The target is an archaeal ArsR family transcriptional regulator, or possibly one domain of it.

Target sequence: MTREEEKILELLSGMGEMSTSEIEKEFSRLGESCPDGAVKHLMRLKSRGLVKGRMDRERRGWVWSLKNGAPQ

Starting antibody Fv, with heavy (H:) and light (L:) chains each numbered sequentially: VH: EVQLVQSGPEVKKPGASIKVSCRASGYSSRYAVITWVRQAPGQGLEWMGWIRTANGESNSAQKFQGRVTMTTDTSTSTAYMEVRSLRSDDTAVYYCARLGVYPDLPFYGSYWGQGTLVTVSS VL: DIVMTQSPLSLPVTLGQPASISCRSSRGFDDDDDNPNLNWFQQRPGQSPRRLIHNVSNRDSGVPDRFSGSGSRTDFTLKISRVEAEDVGVYYCMQLRDSIYTFGQGTKVEIK

Predicted starting complex, target first:
Amino acid sequence: MTREEEKILELLSGMGEMSTSEIEKEFSRLGESCPDGAVKHLMRLKSRGLVKGRMDRERRGWVWSLKNGAPQ
Amino acid sequence: EVQLVQSGPEVKKPGASIKVSCRASGYSSRYAVITWVRQAPGQGLEWMGWIRTANGESNSAQKFQGRVTMTTDTSTSTAYMEVRSLRSDDTAVYYCARLGVYPDLPFYGSYWGQGTLVTVSS
Amino acid sequence: DIVMTQSPLSLPVTLGQPASISCRSSRGFDDDDDNPNLNWFQQRPGQSPRRLIHNVSNRDSGVPDRFSGSGSRTDFTLKISRVEAEDVGVYYCMQLRDSIYTFGQGTKVEIK
Repeated sequence: MTREEEKILELLSGMGEMSTSEIEKEFSRLGESCPDGAVKHLMRLKSRGLVKGRMDRERRGWVWSLKNGAPQ
Repeated sequence: EVQLVQSGPEVKKPGASIKVSCRASGYSSRYAVITWVRQAPGQGLEWMGWIRTANGESNSAQKFQGRVTMTTDTSTSTAYMEVRSLRSDDTAVYYCARLGVYPDLPFYGSYWGQGTLVTVSS
Repeated sequence: DIVMTQSPLSLPVTLGQPASISCRSSRGFDDDDDNPNLNWFQQRPGQSPRRLIHNVSNRDSGVPDRFSGSGSRTDFTLKISRVEAEDVGVYYCMQLRDSIYTFGQGTKVEIK
């Protein structure tokens, strides 16, 4: 698990469902780098069964949450 | 490391309200989720609700909706749970907890406050 | 409306012998769910609860390996391979589903 993947899990755990851009905005707000963009990390987390994604028309993009995810 | 300290015991009359505090130390309170659980004397555990400290999003058990308010104050790392219109069957120990499940995250584990006894009697 | 039913509600045990506690959910997890949020808690007399097991079978840090969890869909089990005196207390299963936590009624474990 990379540092970026751990941060993404922390964000989703604490903030709930987030779009890719919202995740990247939170990295920027924290002054943290997300090399290669959040999508690459999110796809790795999804392949490990840790997150799920859905297309959301209102947000014009993918929205992510913890798989079996509720507040932790 | 992570420690939850709750406010002290209280005695209330029916119809009053109670606000229990839960002060946290440890990793970032911004992304924390605080869960509230109560236990009536001699009874089992009952979930009341949870609140996300980052954005105030919350959910509560149906039986408490309309009577329970959960809030947070990130400047003091404190969560609050208020029960209004108290009845004698609200007599219980009230717990706050953090229940992390990702071993690689700083708040992994089970952290509970010491409990707050609230007694509702006329 | 999910109901978590524990069995037995009272479990007298002999030191050094195995013990088993069942938990049944009225609304099962899907067959393809690899990580159901089903948890087990211990509450010793006069203490706050502590989590033993998260997500069916994962022991929390510091929990002795004599505790194990298993199960799927609607039926879950907590096992204590060799009961020790410190294991006296009440054990609860808890499901997280649809952003709602639900506890079982509890199983009181006593040494006979």

All structures and effects on binding described here are computed predictions, not measurements.

Q: Trial 1 changes H:Tyr31 to His and L:Asp33 to Asn. How does it compare with its parent, the starting design?

A: Predicted affinity falls. H:Tyr31 lies against target Glu10, Leu11, Met15 and Glu26 and hydrogen bonds to Glu26. The smaller histidine trades these for target Gly14 and Gln72, and the salt bridge from H:Arg30 to target Glu26 disappears. Light position 33 only grazes the target either way, so the lost tyrosine is the likelier cause.

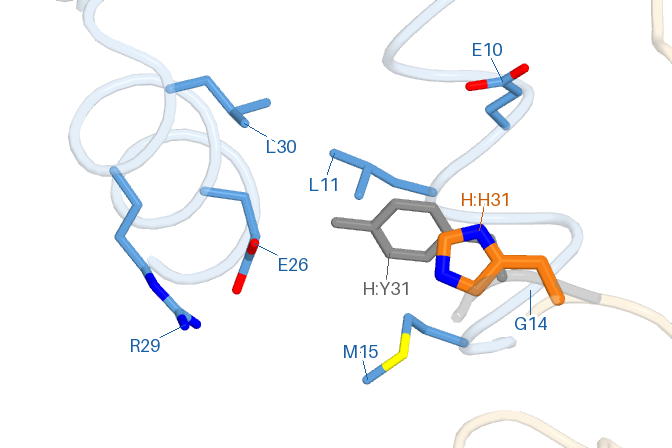
H:Tyr31 to His, with the old side chain gray, the new one orange, and target residues including Glu10, Met15 and Glu26 blue. The close-ups each come from a single predicted structure, whose polar contacts are dashed; only those that persist from model to model count as bonds in the text.

Q: What follows from H:Tyr31 to Lys and H:Asp104 to Ser in trial 2?

A: There is a fall in predicted affinity. Lysine, like histidine, gives up the ring's packing and its hydrogen bond to target Glu26. Serine removes a negative charge beside target Glu6, but any benefit appears to be outweighed.

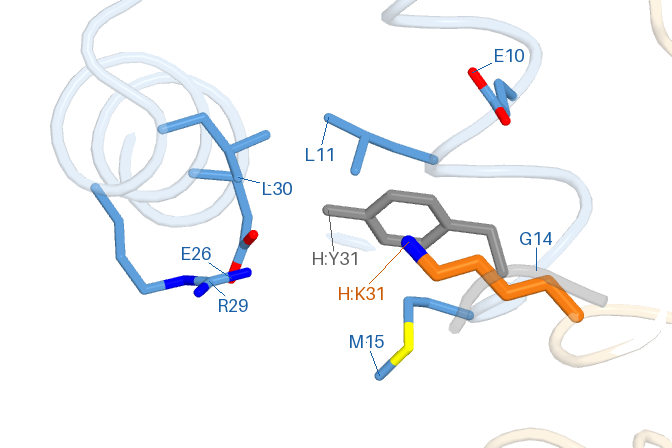
H:Tyr31 to Lys beside target Glu10, Gly14, Met15 and Glu26.

Q: Trial 3 makes one replacement, H:Arg52 to Leu. What is its effect?

A: Predicted affinity falls sharply. The arginine hydrogen bonds to the backbone of target Ser13 and rests against Gly14, Met15 and Pro71. Leucine's shorter side chain cannot donate that bond, a plausible cause, though the variant cannot be placed reliably enough to read its contacts.

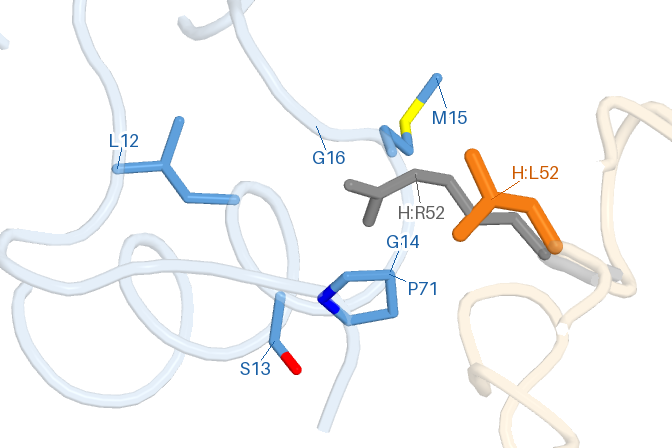
H:Arg52 to Leu, overlaid on the parent's pose near target Ser13, Met15 and Pro71.

Q: How does trial 4 fare with H:Asp104 to Ala and L:Asn35 to Thr?

A: Predicted affinity rises, and this design becomes the parent. H:Asp104 presses a negative charge against target Glu6, whereas alanine only brushes Glu6 and Met1. The light replacement loses a backbone hydrogen bond to target Asn68, while L:Asp34 gains contact with target Lys67. Relief of charge repulsion is a reasonable explanation, but neither replacement is tested alone.

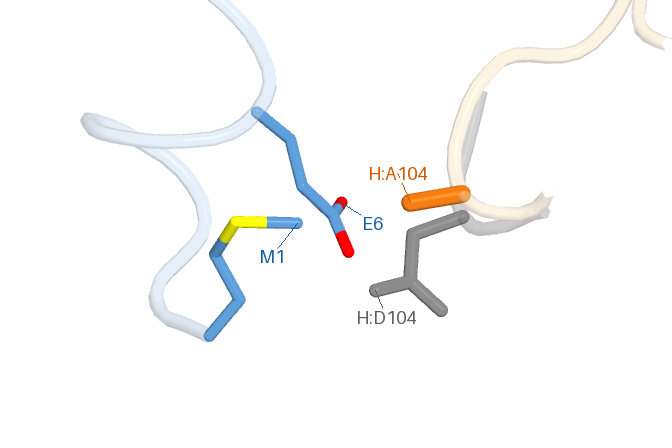
H:Asp104 to Ala beside target Met1 and Glu6.

Q: Trial 5 pairs H:Arg30 to Thr with H:Phe107 to Trp. What happens?

A: Predicted affinity holds about level. Threonine gives up a salt bridge to target Glu26 but also ends the like-charge approach to target Arg29, and these effects may cancel. Either aromatic ring at heavy position 107 rests on target Glu10. The parent is retained.

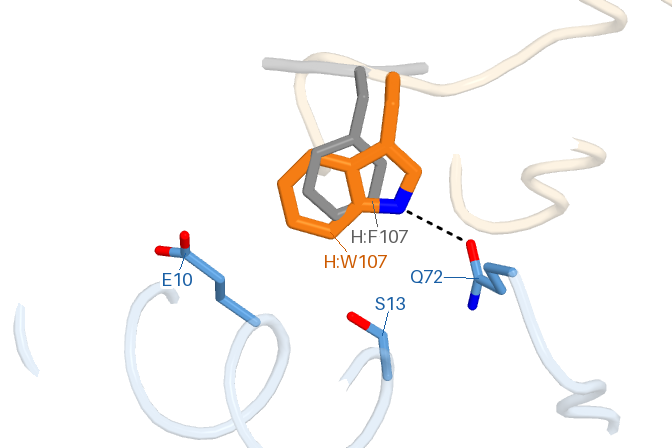
H:Phe107 to Trp near target Glu10, Ser13 and Gln72.

Q: What do H:Tyr27 to Ile and H:Val33 to Phe do in trial 6?

A: Together they make predicted affinity fall. Valine fits against target Pro71 and Gln72, while phenylalanine keeps only Pro71. Isoleucine loses a faint contact with target Glu10. The hydrogen bond from H:Ser29 to target Glu10 and the H:Arg30 salt bridge also go, suggesting that one or both replacements disturb the first heavy-chain binding loop.

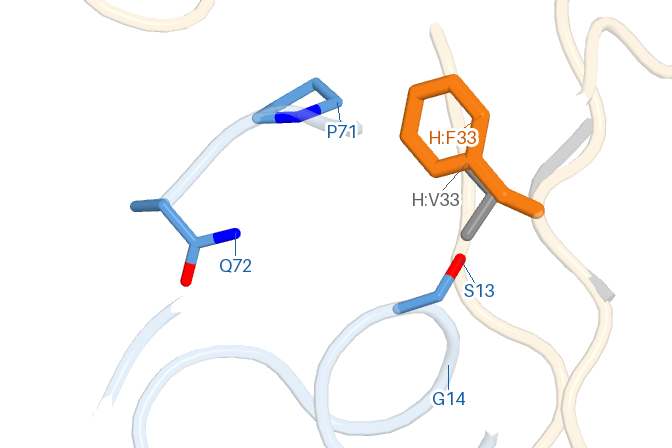
H:Val33 to Phe beside target Pro71 and Gln72.

Q: Trial 7 changes H:Arg30 to Glu and L:Asp33 to Tyr. How does the design respond?

A: Predicted affinity is essentially unchanged, so the parent stays. Reversing the charge swaps partners: H:Glu30 forms a salt bridge with target Arg29 but sits near the negative Glu26. This mixed patch seems to offer either charge both attraction and repulsion. The light replacement loses a backbone hydrogen bond to target Lys67, while H:Tyr31 gains a hydrogen bond to target Arg29.

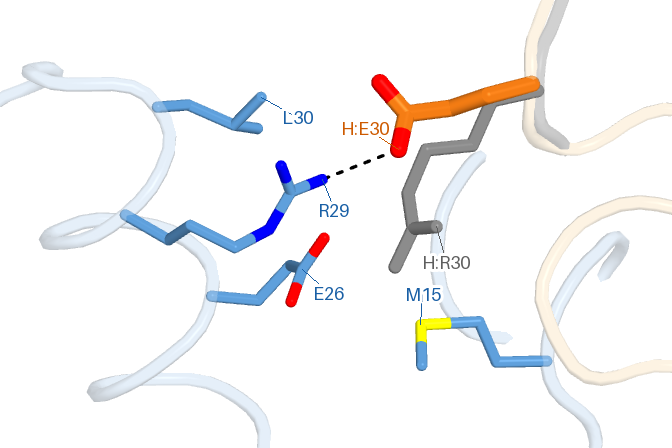
H:Arg30 to Glu near target Glu26 and Arg29.

Q: What comes of H:Arg52 to Phe with H:Leu99 to Gly in trial 8?

A: Predicted affinity falls steeply, and no dependable model of the complex emerges. Phenylalanine cannot reproduce arginine's hydrogen bond to the target Ser13 backbone. H:Leu99 only skims target Gln72, though glycine could loosen its loop. Trial 3 suggests that losing the arginine would be enough.

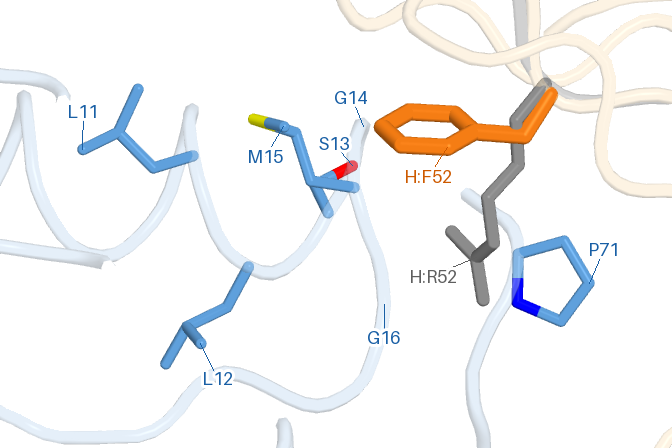
H:Arg52 to Phe, overlaid on the parent's pose near target Ser13, Gly14 and Met15.

Q: Trial 9 tests H:Arg52 to Ala alone. What is the result?

A: The fall in predicted affinity is large. Alanine scarcely reaches target Gly14, losing both the bond to Ser13 and the packing against Met15. H:Ala54 picks up contact with target Met15 without making up the difference. Arginine's combination of reach and hydrogen bond donors appears to be what suits this stretch of backbone.

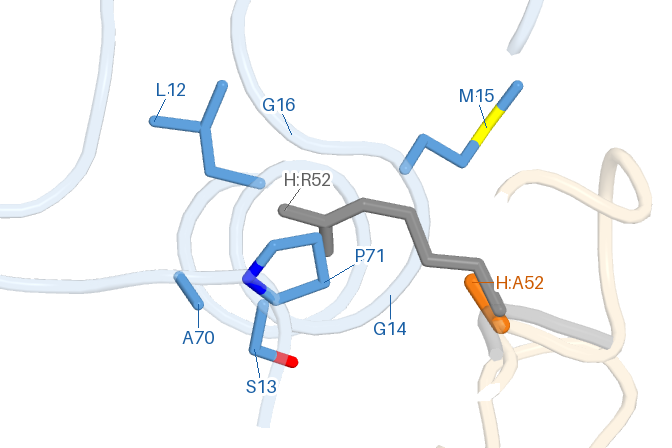
H:Arg52 to Ala beside target Ser13, Gly14 and Met15.

Q: In trial 10, H:Tyr31 to Asn accompanies L:Leu96 to Phe. Where does that leave the design?

A: Predicted affinity falls far below the parent's. Asparagine just grazes target Gly14, abandoning tyrosine's contacts with Glu10, Leu11, Met15 and Glu26. L:Phe96 spreads from target Pro71 onto Gly69 and Ala70. The earlier trials point toward the missing tyrosine, although crowding by the new ring cannot be excluded.

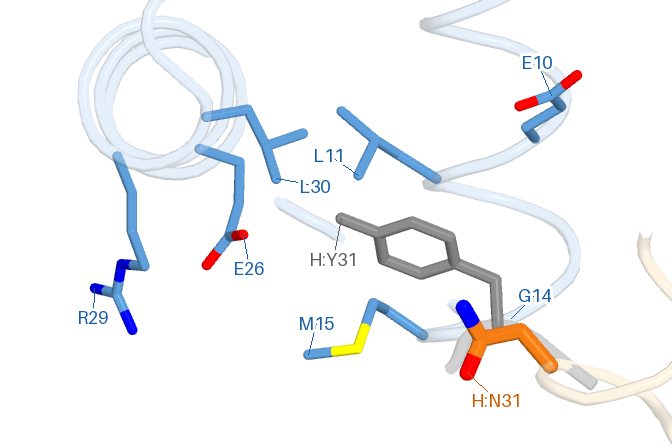
H:Tyr31 to Asn among target Glu10, Leu11, Gly14, Met15 and Glu26.

Q: Trial 11 introduces L:Asp31 to Glu and L:Thr35 to Asp. What is the outcome?

A: Predicted affinity rises, and both replacements pass into the new parent. Where threonine hardly meets target Asn68, aspartate lies against it and forms a hydrogen bond, a natural pairing of carboxylate and amide. H:Val101 also gains a bond between its backbone and that of target Gln72. Light position 31 has no persistent contact before or after, so L:Asp35 is the more obvious, though unproven, contributor.

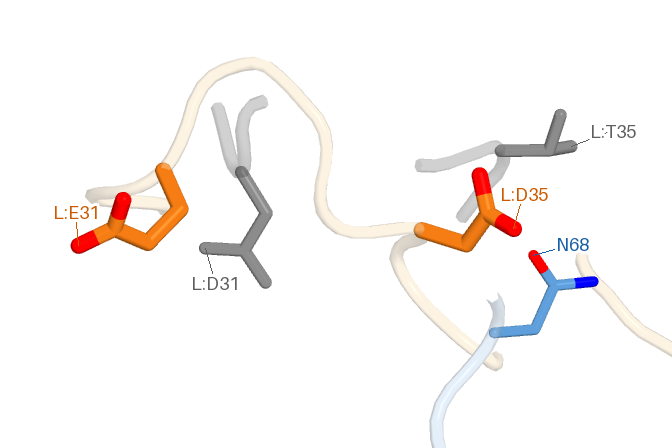
L:Thr35 to Asp and L:Asp31 to Glu, shown with target Asn68.

Q: How does H:Ala32 to Pro play out in trial 12?

A: It brings a steep fall in predicted affinity. Both residues merely brush target Gln72, but H:Arg30 loses its salt bridge and H:Tyr31 its backbone hydrogen bond to target Gln72. New bonds to that glutamine from H:Val33 and H:Arg98 do not compensate. Proline restricts the backbone and probably shifts its neighbors.

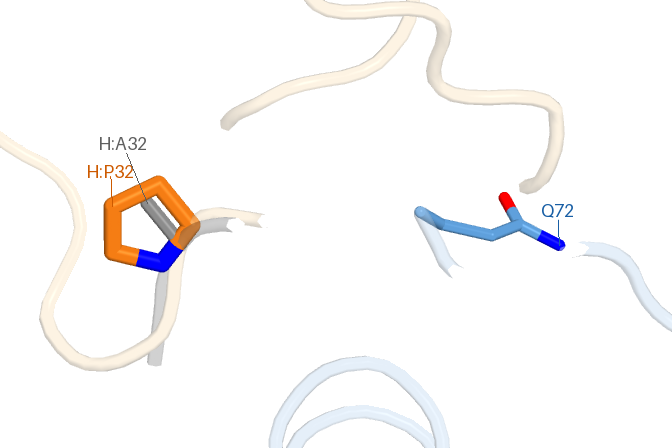
H:Ala32 to Pro beside target Gln72.

Q: Trial 13 changes H:Ala54 to Gly. What does that do?

A: Predicted affinity falls a long way. Either residue makes only glancing contact with target Gly14 and Met15, so the local contacts do not explain it. H:Tyr31 and H:Val33 lose backbone hydrogen bonds to target Gln72, perhaps because a more flexible loop changes how the binder sits.

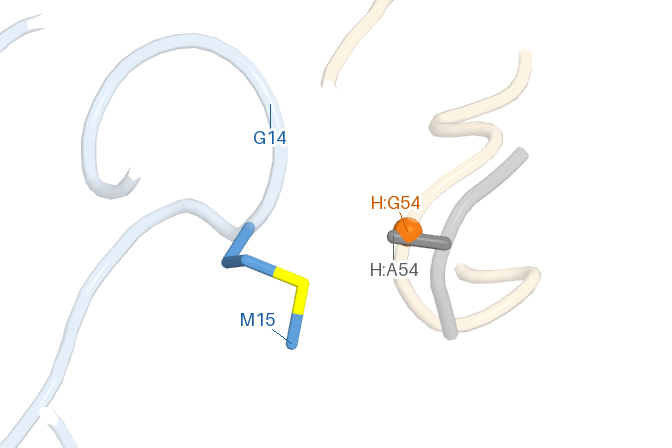
H:Ala54 to Gly near target Gly14 and Met15.

Q: What is the effect of H:Val33 to Ile in trial 14?

A: Here predicted affinity falls. Isoleucine preserves the packing against target Pro71 and Gln72 and the backbone bond to Gln72, but H:Arg52 loses contact with target Pro71. The extra carbon may crowd a space that valine already fills.

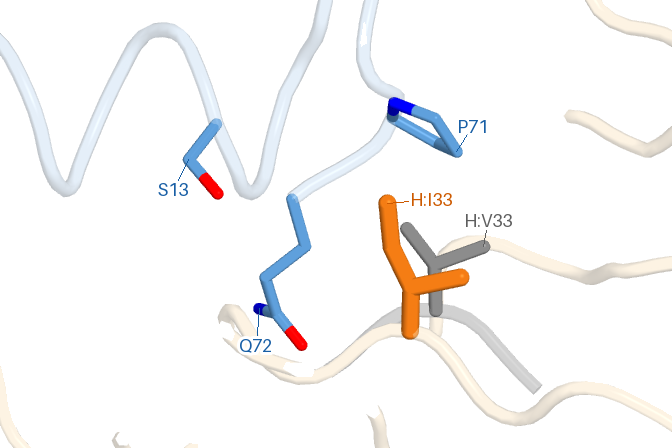
H:Val33 to Ile beside target Ser13, Pro71 and Gln72.

Q: And H:Val33 to Tyr, in trial 15?

A: Predicted affinity falls sharply. Tyrosine still meets target Pro71 and Gln72, but the backbone hydrogen bonds to Gln72 from heavy positions 31, 33 and 101 vanish. Along with the phenylalanine and isoleucine results, this suggests there is little room for anything larger than valine.

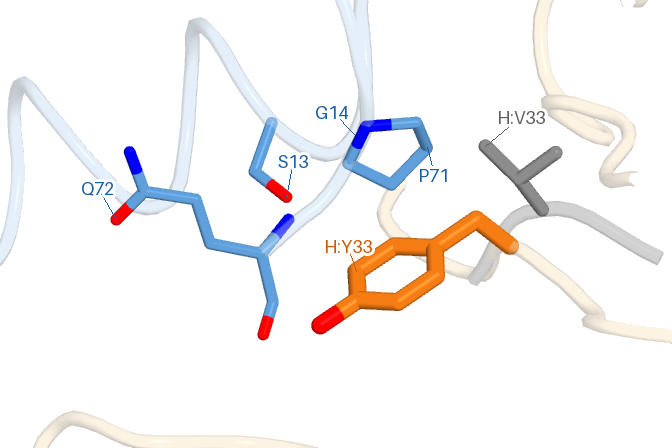
H:Val33 to Tyr near target Ser13, Gly14, Pro71 and Gln72.

Q: Trial 16 combines H:Tyr31 to Phe with H:Leu105 to Lys. How does it compare?

A: A large fall in predicted affinity follows. Phenylalanine retains the ring's packing but lacks the hydroxyl that bonds to target Glu26. Lysine leaves leucine's place against target Leu9 and Glu10 and only skims Glu6. The lost hydrogen bond, the lost hydrophobic contact, or both could be responsible.

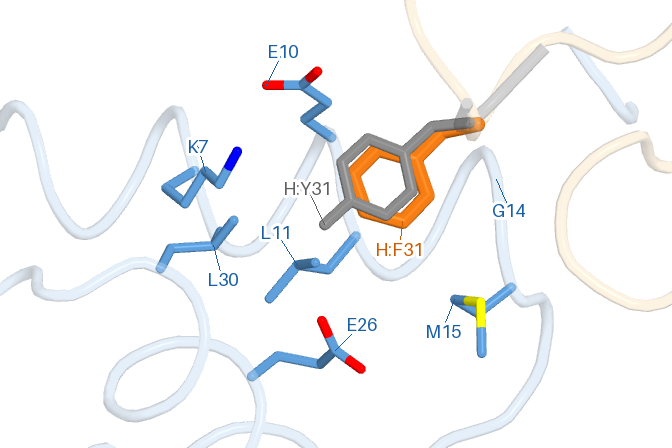
H:Tyr31 to Phe among target Glu10, Leu11, Met15 and Glu26.

Q: What happens with H:Tyr31 to Pro and H:Phe107 to Pro in trial 17?

A: Predicted affinity falls greatly, and the binder's position becomes too uncertain to assign contacts. In the parent, H:Tyr31 spans target helix residues from Glu10 to Glu26, and H:Phe107 rests on target Gln72. The prolines remove both rings and may distort both loops.

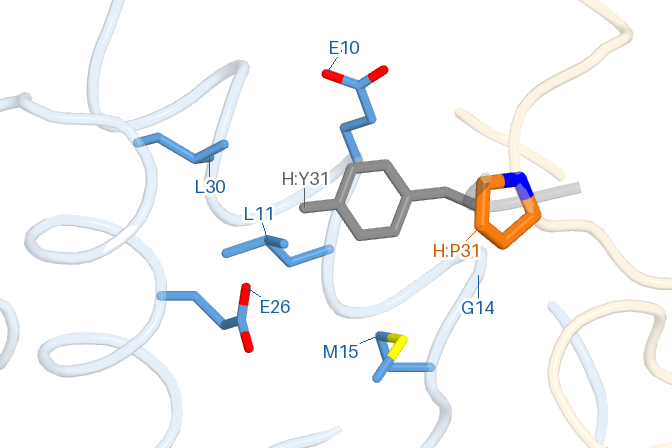
H:Tyr31 to Pro, overlaid on the parent's pose near target Glu10, Met15 and Glu26.

Q: Trial 18 changes H:Thr53 to Ile. How does it fare?

A: Predicted affinity rises, and the replacement is kept. Neither side chain makes lasting contact with the target, so the effect is presumably indirect, perhaps through packing within the binder. H:Ser28 gains a hydrogen bond to target Glu10, and the bond from H:Val33 to target Gln72 now joins their backbones. Meanwhile, H:Tyr31 and H:Arg52 lose bonds to target Gln72 and Pro71, respectively.

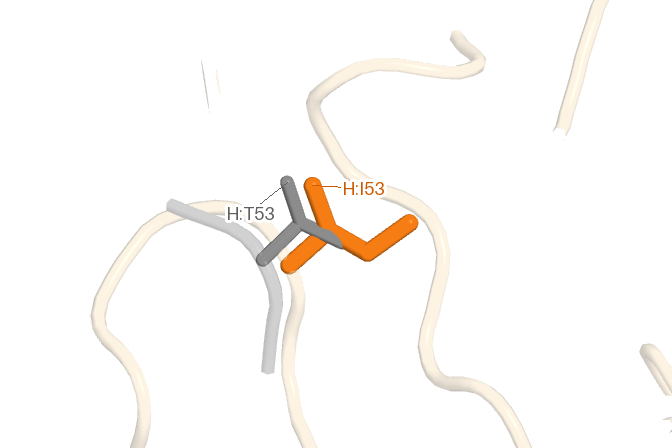
H:Thr53 to Ile, with no target residue near enough to be drawn.

The design from trial 18 is the best overall, with predicted affinity far above the start and a confidently modelled interface. It carries H:Thr53 to Ile, H:Asp104 to Ala, L:Asp31 to Glu and L:Asn35 to Asp, the last by way of threonine.

Final sequence: VH: EVQLVQSGPEVKKPGASIKVSCRASGYSSRYAVITWVRQAPGQGLEWMGWIRIANGESNSAQKFQGRVTMTTDTSTSTAYMEVRSLRSDDTAVYYCARLGVYPALPFYGSYWGQGTLVTVSS VL: DIVMTQSPLSLPVTLGQPASISCRSSRGFDEDDDDPNLNWFQQRPGQSPRRLIHNVSNRDSGVPDRFSGSGSRTDFTLKISRVEAEDVGVYYCMQLRDSIYTFGQGTKVEIK

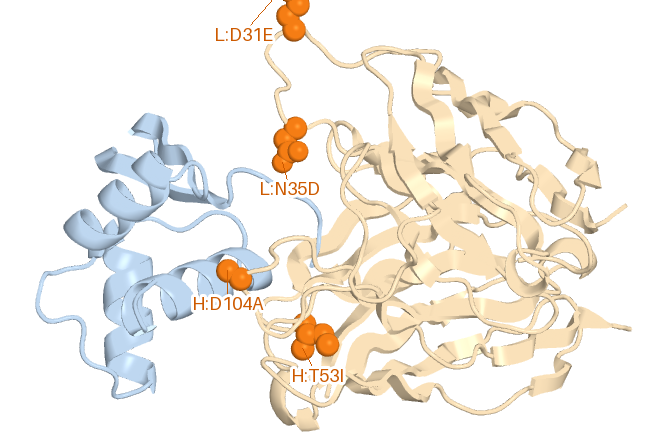
The whole final complex, with the target pale blue, the binder pale orange, and side chains that differ from the start as orange spheres.

Against this target's helices, the predictions favor tyrosine at heavy position 31, with its ring on target Glu10, Leu11, Gly14 and Met15 and a hydrogen bond to Glu26. They also favor arginine at heavy position 52, long enough to bond to the target Ser13 backbone. At the target's tail, Pro71 and Gln72, they prefer the compact H:Val33, while H:Trp50, L:Leu96 and L:Tyr101 give the proline hydrophobic and aromatic neighbors. H:Leu105 covers target Leu9, and H:Val101 and H:Tyr102, though never varied, make broad contact around target Asn68.

At the edges, paired replacements tentatively favor a small neutral residue at heavy position 104, near target Glu6, and aspartate at light position 35, although in the final model it is L:Asn55 that bonds to target Asn68 from the light chain. Heavy position 30 appears to accept either charge or none. Behind the interface, the predictions prefer isoleucine to threonine at heavy position 53. They argue against replacing H:Tyr31 or H:Arg52, enlarging H:Val33, or putting proline in place of H:Ala32 or glycine in place of H:Ala54.